# Shaping a nanobody against a NUDIX hydrolase

Target, a NUDIX hydrolase from Bacillota: MRMECALMSELIDLYNQDRQSLCRKVDRNAYLFQPNEFMMYVLAILENEEGKFLVTRRSLNKKWAAGAWEMPGGGAKSGETSEEAIQREVKEETNLDVQNGQVVYSYFNEDETRHDNYFVDIYRFKFDFKLSDVTLNAKESIDCKFVSLEELVTMHKDQPFLHFERIMKALQQKK

Starting nanobody binder, numbered sequentially: QVQLQESGGGLVQPGGSLRLSCAASGTIISDSLMGWYRQAPGKERELVASILFTGFIVYAESVEGRFTISRDNVKNTLYLQMNSLKPEDTAMYYCRDILTDSWGQGTQVTVSS

Predicted starting complex, target first:
């Protein structure tokens, strides 16, 4: 008689509110965040030479915000730096290779009720790429397009764009 | 802390005009996404117009061509010029700094003969 093994879940690192590693790795799905304990998320603003941004549409099979428009990103894995995490997420979601990005905005979320504690680094990459250079991971995204800043505001009016306010704050920064 | 104070509401006849003002402190409105919202009795609060830090403007379809959003960056004040007012424009009007999710207390606009 065979015993079923538990599936291994994604390991993440914990950080304090000063973004210092607590030198602990935990199972994201099994850990209850305590006050002043945070995981790291990353988000990419991918800008072409025309000043337009790549946006992707979440798969209809997603548990949260299915079919919503967003920018590429995700949670950092244990052992990753912020830059390593964003390079991996962009590669996995779009097949684009990015380097030398700049963090242009960071923010914290702490929810004592849900224990939903994280910080987000928003990166900006500007390089010459075309929509034909993008290959989506069909498990993650069903569509993509280039949008201007004005189109992003208009999209959000018609259908909420994920993390809109944070992305707008990131784009507010000079560069 | 962000403080937003609306003024300029009142009673007006159909076809009339009003100009709403929103004095802001604790935020620089030219660096944000500023908006006017309204809420009629028994209805949800809805966006009327917004102006981005680039100057890009968005209007609700129901007010396009009749309302004009603007700002005075020296006075740090947001405006809504409302022309050709209709009874369906009757609502409490709110100023909002969308990027900080800060709201004013509202000013009543009533369009009635």
């Amino acid at each position: 008689m065979r015993m079923e093994c538990a599936l291994m879940s994604e390991l993440i690192d914990l950080y304090n509110q000063d973004r210092q590693s607590l030198c602990r790795k935990v199972d994201r799905n099994a850990y209850l965040f305590q006050p002043n304990e945070f995981m790291m998320y990353v988000l990419a603003i991918l800008e072409n030479e025309e000043g337009k941004f790549l946006v992707t549409r979440r798969s209809l099979n997603k548990k949260w915000a299915a079919g919503a428009w967003e920018m590429p990103g995700g949670g950092a894995k244990s052992g990753e730096t912020s830059e390593e995490a964003i390079q991996r997420e962009v590669k996995e979601e779009t097949n684009l290779d990015v380097q030398n990005g700049q963090v242009v905005y960071s923010y914290f979320n702490e929810d004592e009720t849900r224990h939903d504690n994280y910080f987000v680094d928003i990166y900006r990459f500007k390089f010459d790429f075309k929509l034909s250079d993008v290959t989506l991971n069909a498990k993650e995204s069903i569509d993509c397009k280039f949008v201007s800043l004005e189109e992003l505001v208009t999209m959000h009016k018609d259908q909420p764009f994920l993390h809109f306010e944070r992305i707008m704050k990131a784009l507010q920064q000079k560069k | 802390q962000v403080q937003l104070q609306e003024s300029g509401g009142g009673l007006v006849q159909p076809g009339g005009s009003l100009r709403l003002s929103c004095a802001a402190s604790g935020t620089i409105i030219s660096d944000s996404l500023m908006g006017w919202y309204r809420q009629a009795p028994g209805k949800e609060r809805e966006l009327v117009a917004s102006i981005l830090f680039t100057g890009f403007i968005v209007y609700a379809e129901s007010v396009e061509g009749r309302f004009t959003i603007s700002r005075d960056n020296v006075k740090n004040t947001l405006y809504l010029q409302m022309n050709s007012l209709k009874p369906e424009d009757t609502a409490m009007y709110y100023c909002r700094d969308i990027l900080t999710d800060s709201w004013g207390q509202g000013t009543q606009v009533t369009v009635s003969s």

The structures and the effect of each sequence change are inferred by computation, not measured.

## Hydrophobic contacts of the loops

Problem: With binder substitutions Leu33 to Phe, Phe56 to Met and Ile98 to Pro, is a tighter hold on the target predicted?

Solution: Seemingly not; the grip loosens. Originally, Leu33 rests on target Phe164, Phe56 covers target Glu150 and Val153, and Ile98 grazes target Glu165. The variant has no reliable pose, so the cause is unclear.

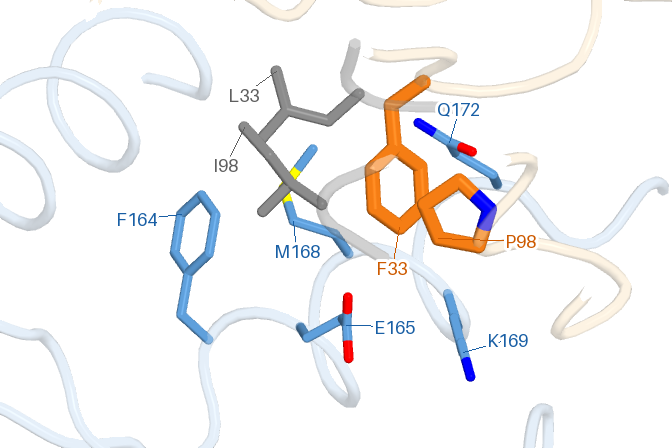
Leu33 to Phe and Ile98 to Pro near target Phe164 and Glu165, with old side chains gray, new ones orange and target residues blue. Dashes in these pictures mark polar contacts in a single prediction; some don't hold up in repeat predictions, and the text doesn't count them.

Problem: Consider Leu33 to Phe with Phe53 to Leu. Does the pair raise, lower or preserve predicted binding?

Solution: It lowers it. Binder Phe53 lies against target Leu149 and Gln172. A smaller leucine might cover them less well, but the variant's placement is uncertain and position 33 changes too.

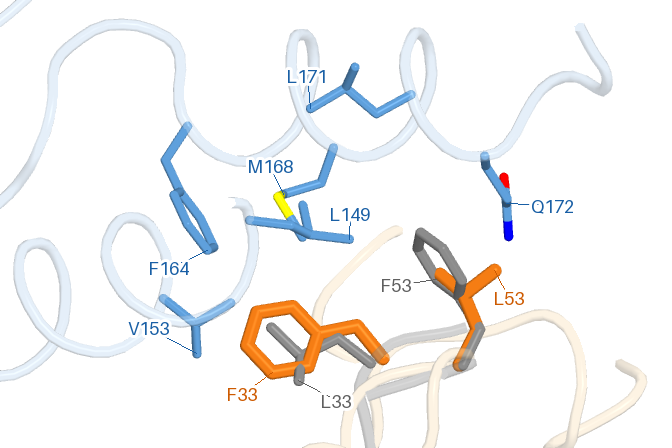
Phe53 to Leu and Leu33 to Phe, overlaid on the earlier pose, near target Leu149, Phe164 and Gln172.

Problem: Is Thr54 to Asp with Ile98 to Val neutral for predicted binding?

Solution: No, it is detrimental. Binder Thr54 brushes target Leu149 and Glu150, so aspartate could bring two negative charges together. Without a dependable pose, the shortening of Ile98 beside target Glu165 also remains suspect.

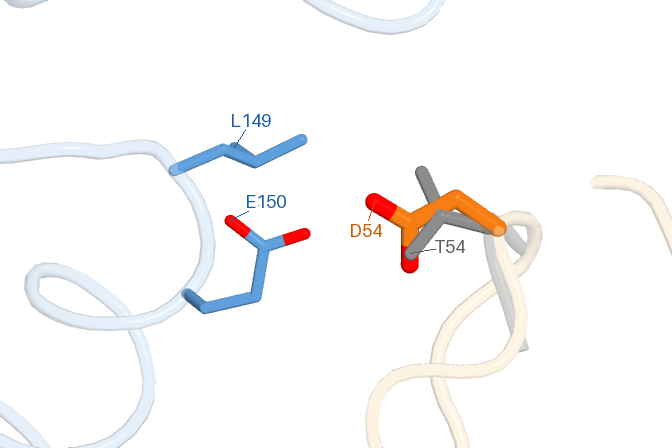
Thr54 to Asp, overlaid on the earlier pose, beside target Leu149 and Glu150.

Problem: Does Leu52 to Thr with Leu99 to Tyr help or hurt predicted binding?

Solution: It hurts, leaving the pose unresolved. Binder Leu52 meets target Leu149 and Val153, while Leu99 meets target Glu165 and Met168. Threonine offers less greasy surface and tyrosine needs more room; either might matter.

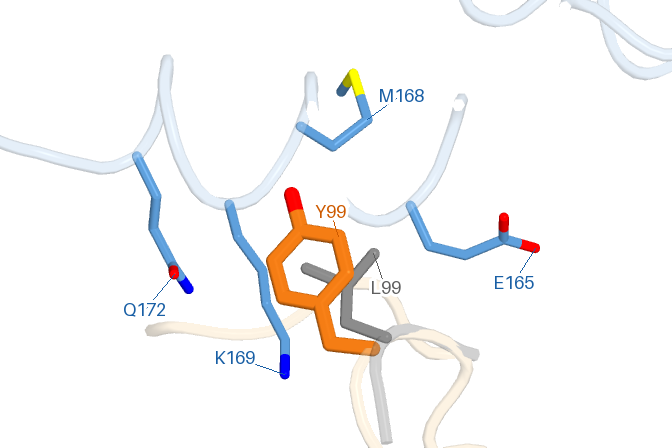
Leu99 to Tyr, overlaid on the earlier pose, near target Glu165 and Met168.

## CDR2 and its neighbors

Problem: Which way does predicted affinity move with Val58 to Thr and Tyr59 to Asp?

Solution: It stays about level. Threonine, shaped much like valine, keeps the contact with target Lys157, and position 59 gives up only a glancing touch there. The starting design remains the running best.

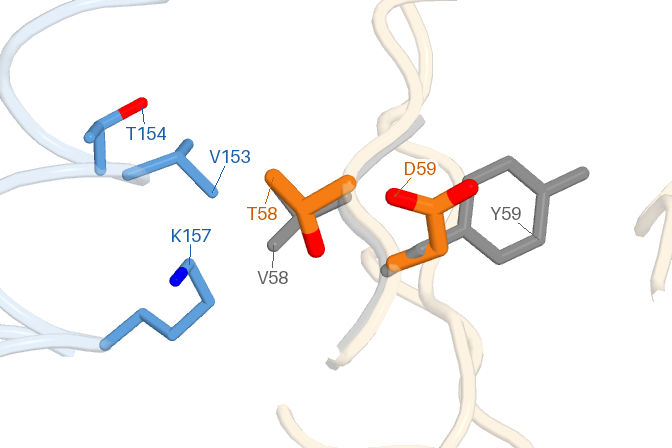
Val58 to Thr and Tyr59 to Asp near target Lys157.

Problem: Is the Phe53 to Trp variant predicted to bind more tightly than the running best?

Solution: Yes, far more tightly. Tryptophan keeps phenylalanine's contacts with target Leu149 and Gln172 and also reaches Met168 and Leu171. Its larger ring system probably buries more of this hydrophobic patch. Next door, binder Thr54 gains a hydrogen bond to target Glu150. This variant becomes the running best.

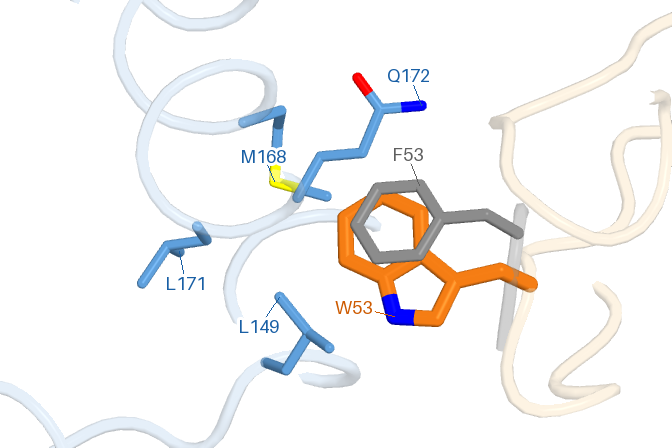
Phe53 to Trp among target Leu149, Met168, Leu171 and Gln172.

## CDR1 and the adjoining loops

Problem: With Ser32 to Tyr and Tyr59 to Thr, is a tighter hold predicted?

Solution: Seemingly not; the grip loosens greatly. Tyr32 presses on target Gln172, which serine only skimmed, and position 59 still just grazes target Lys157. Binder Arg96 gains a salt bridge and Ile98 gains packing, both with target Glu165. However, binder Trp53 loses target Leu171, which may outweigh those additions.

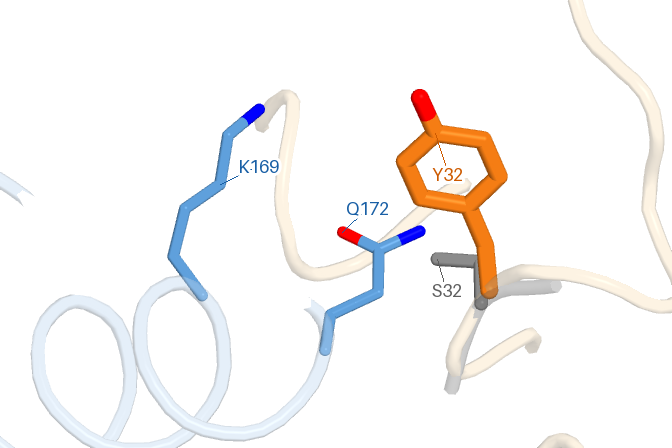
Ser32 to Tyr near target Lys169 and Gln172.

Problem: Consider Asp31 to Ser with Leu52 to Trp. Does the pair raise, lower or preserve predicted binding?

Solution: It lowers it sharply, and no trustworthy pose emerges. Binder Asp31 has a backbone hydrogen bond to target Gln172 and a salt bridge to target Lys175. Serine cannot supply the charge, and tryptophan may crowd target Leu149 and Val153.

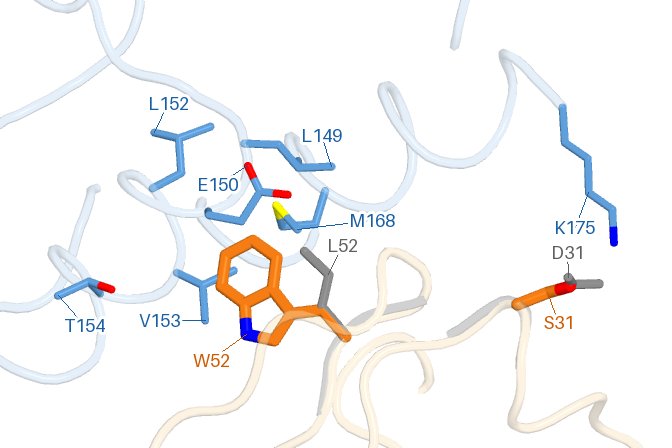
Leu52 to Trp and Asp31 to Ser, overlaid on the earlier pose, near target Leu149, Val153 and Lys175.

Problem: Are Ile29 to Val, Leu33 to Phe and Val58 to Leu together neutral for predicted binding?

Solution: Yes, roughly. Position 29 makes no lasting contact either way, and position 58 stays on target Lys157. Phe33 extends beyond target Phe164 to Val153 and Met168, and binder Arg96 and Ile98 engage target Glu165. Binder Thr54 loses its hydrogen bond, perhaps offsetting this. The running best stands.

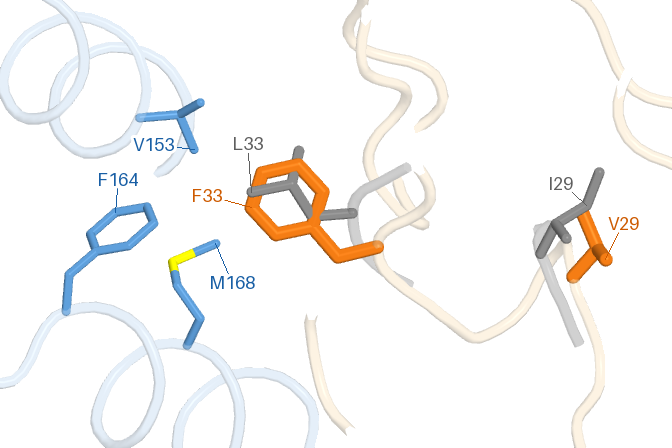
Leu33 to Phe and Ile29 to Val, with target Val153, Phe164 and Met168.

## Polar and aromatic positions of CDR2

Problem: Do Thr54 to Asn, Val58 to Gln and Ile98 to Leu help or hurt predicted binding?

Solution: They help. Asn54 keeps the hydrogen bond to target Glu150, and position 98 still only brushes target Glu165. Longer, polar Gln58 retains target Lys157, reaches Val153 and hydrogen-bonds to Thr154, while binder Phe56 also settles on Val153. These additions plausibly contribute, though no substitution is tested alone. All three enter the running best.

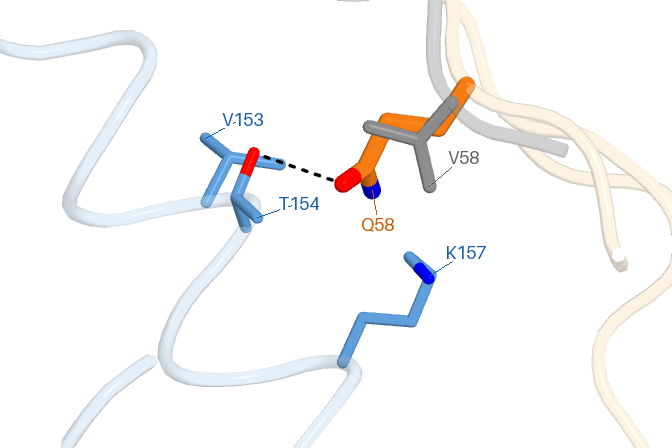
Val58 to Gln beside target Val153, Thr154 and Lys157.

Problem: Which way does predicted affinity move with Leu33 to Phe, Phe56 to Tyr and Leu99 to Val?

Solution: Steeply downward, with no settled pose. Tyrosine adds a hydroxyl to the ring lying on target Glu150 and Val153. Valine shortens a side chain that now spans target Met168, Lys169 and Gln172. Phe33 was tolerated in one earlier combination, so these two seem likelier causes.

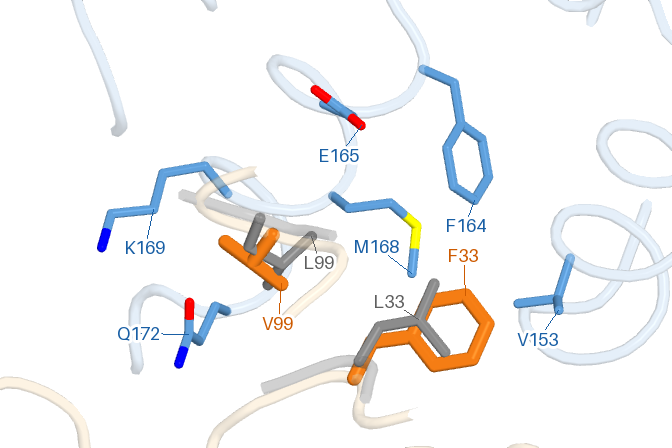
Leu99 to Val and Leu33 to Phe near target Phe164, Met168 and Lys169.

Problem: With Asn54 to Gln, Phe56 to Ile and Gln58 to Ser, is binding predicted to be tighter than in the running best?

Solution: No, far less tight. Gln54 may overshoot target Glu150, Ile56 lacks the flat ring covering target Val153, and Ser58 may fall short of target Thr154. With the pose in doubt, these remain guesses.

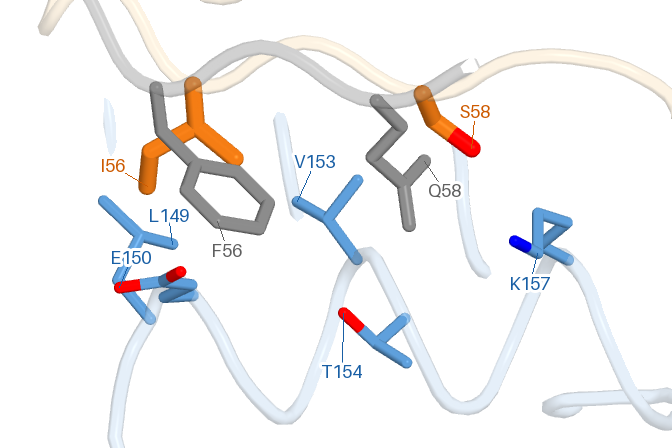
Phe56 to Ile and Gln58 to Ser near target Glu150, Val153 and Thr154.

## CDR3 and its surroundings

Problem: With Leu99 to Pro and Thr100 to Asp, is a tighter hold predicted?

Solution: Seemingly yes. Proline keeps leucine's contacts with target Met168, Lys169 and Gln172, and may stiffen the loop. Asp100, like threonine, scarcely touches target Lys169, though opposite charges could attract. Target Val153 gains binder Leu33 but loses Gln58, and binder Asp101 approaches the like-charged target Glu165. The contacts do not clearly explain the gain. Both substitutions join the running best.

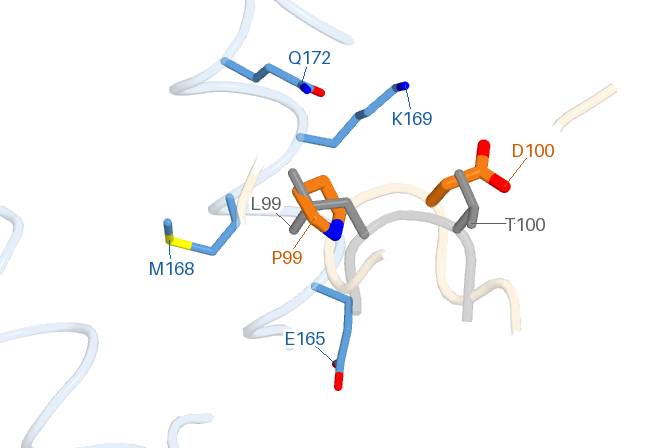
Leu99 to Pro and Thr100 to Asp near target Met168, Lys169 and Gln172.

Problem: Consider Leu33 to Tyr, Asn54 to Ser and Pro99 to Met. Do they raise, lower or preserve predicted binding?

Solution: They lower it greatly. Ser54 still bonds to target Glu150, and Met99 keeps proline's contacts, adding a backbone hydrogen bond to target Lys169. But Tyr33 retains only target Met168, losing Val153 and Phe164; its hydroxyl may suit that greasy surface poorly. Binder Leu47 and Gln58 also leave target Lys157, and binder Arg96 loses its salt bridge to target Glu165.

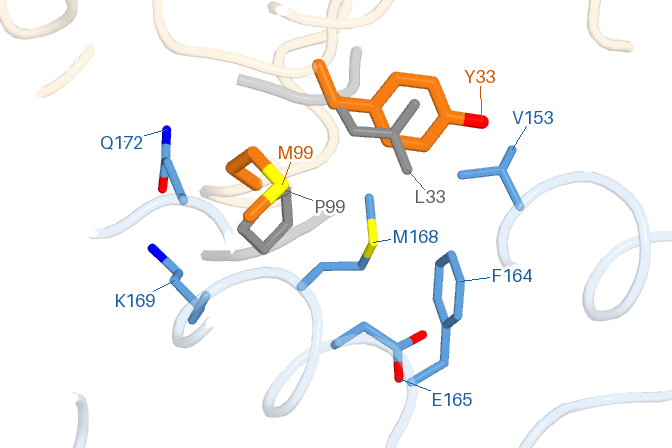
Pro99 to Met and Leu33 to Tyr near target Phe164, Met168 and Lys169.

Problem: Are Ser32 to Arg, Tyr59 to Ile and Leu98 to Lys together neutral for predicted binding?

Solution: No, they are strongly detrimental, and no credible pose results. The original residues only skim the target, at Gln172, Lys157 and Phe164/Glu165 respectively. Lost contacts explain little; the added positive charges or altered loop shapes might be responsible.

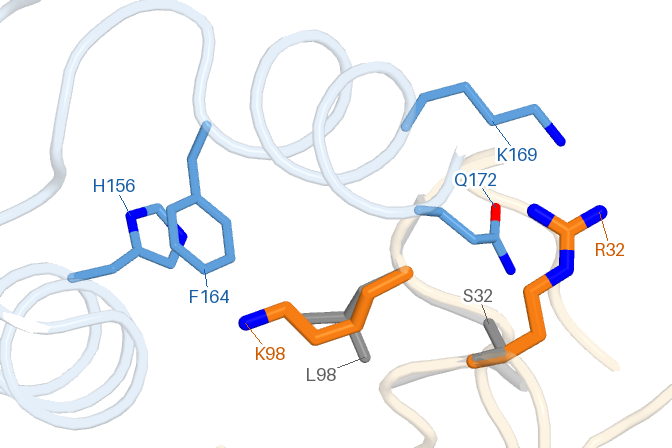
Leu98 to Lys and Ser32 to Arg, overlaid on the earlier pose, near target Phe164, Lys169 and Gln172.

Problem: Does Leu52 to Phe with Pro99 to Trp help or hurt predicted binding?

Solution: It hurts badly, leaving the placement uncertain. Bulky rings replace Leu52 against target Leu149 and Val153, and Pro99 against target Met168, Lys169 and Gln172. Crowding at either site is plausible.

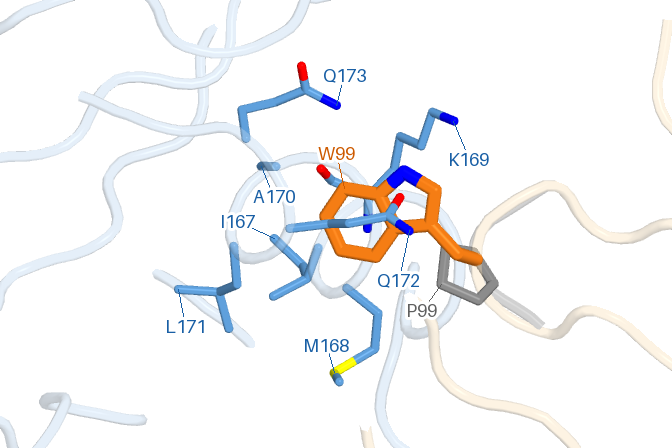
Pro99 to Trp, overlaid on the earlier pose, near target Met168, Lys169 and Gln172.

## The whole interface

The best design comes from the step introducing Pro99 and Asp100, and also carries Trp53, Asn54, Gln58 and Leu98. It is predicted to bind far better than the start, with a confidently modelled interface.

Final sequence: QVQLQESGGGLVQPGGSLRLSCAASGTIISDSLMGWYRQAPGKERELVASILWNGFIQYAESVEGRFTISRDNVKNTLYLQMNSLKPEDTAMYYCRDLPDDSWGQGTQVTVSS

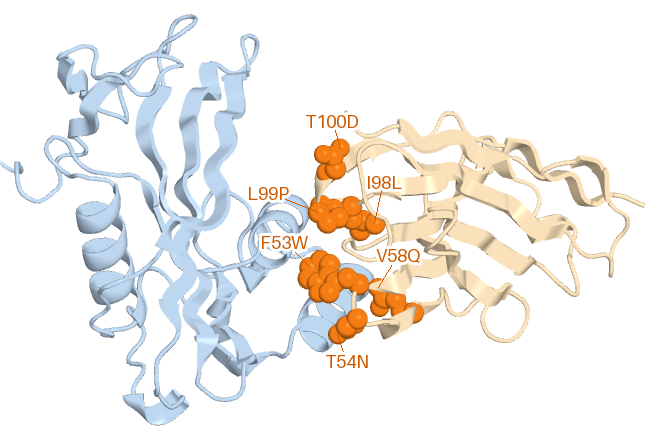
The final complex, with target pale blue, binder pale orange and side chains differing from the start as orange spheres.

The predictions favor covering the target's helical hydrophobic surface at Leu149, Val153, Phe164, Met168 and Leu171. A large aromatic at binder position 53 has the clearest support, since tryptophan is the only substitution tested alone. Around it, they favor leucines at 33 and 52, phenylalanine at 56 and compact proline at 99.

At the rim, the favored binder has a neutral hydrogen-bond donor at 54 for target Glu150, Leu47 and Gln58 against target Lys157, Arg96 paired with target Glu165, and the Asp31 backbone bonded to target Gln172.

The predictions discourage aromatics at binder positions 52 and 99, bulky residues at 32, tyrosine at 33, negative charge at 54 and replacing Phe56, although each warning rests on combined substitutions. Extra contacts alone do not ensure better predicted binding, especially when existing packing gives way.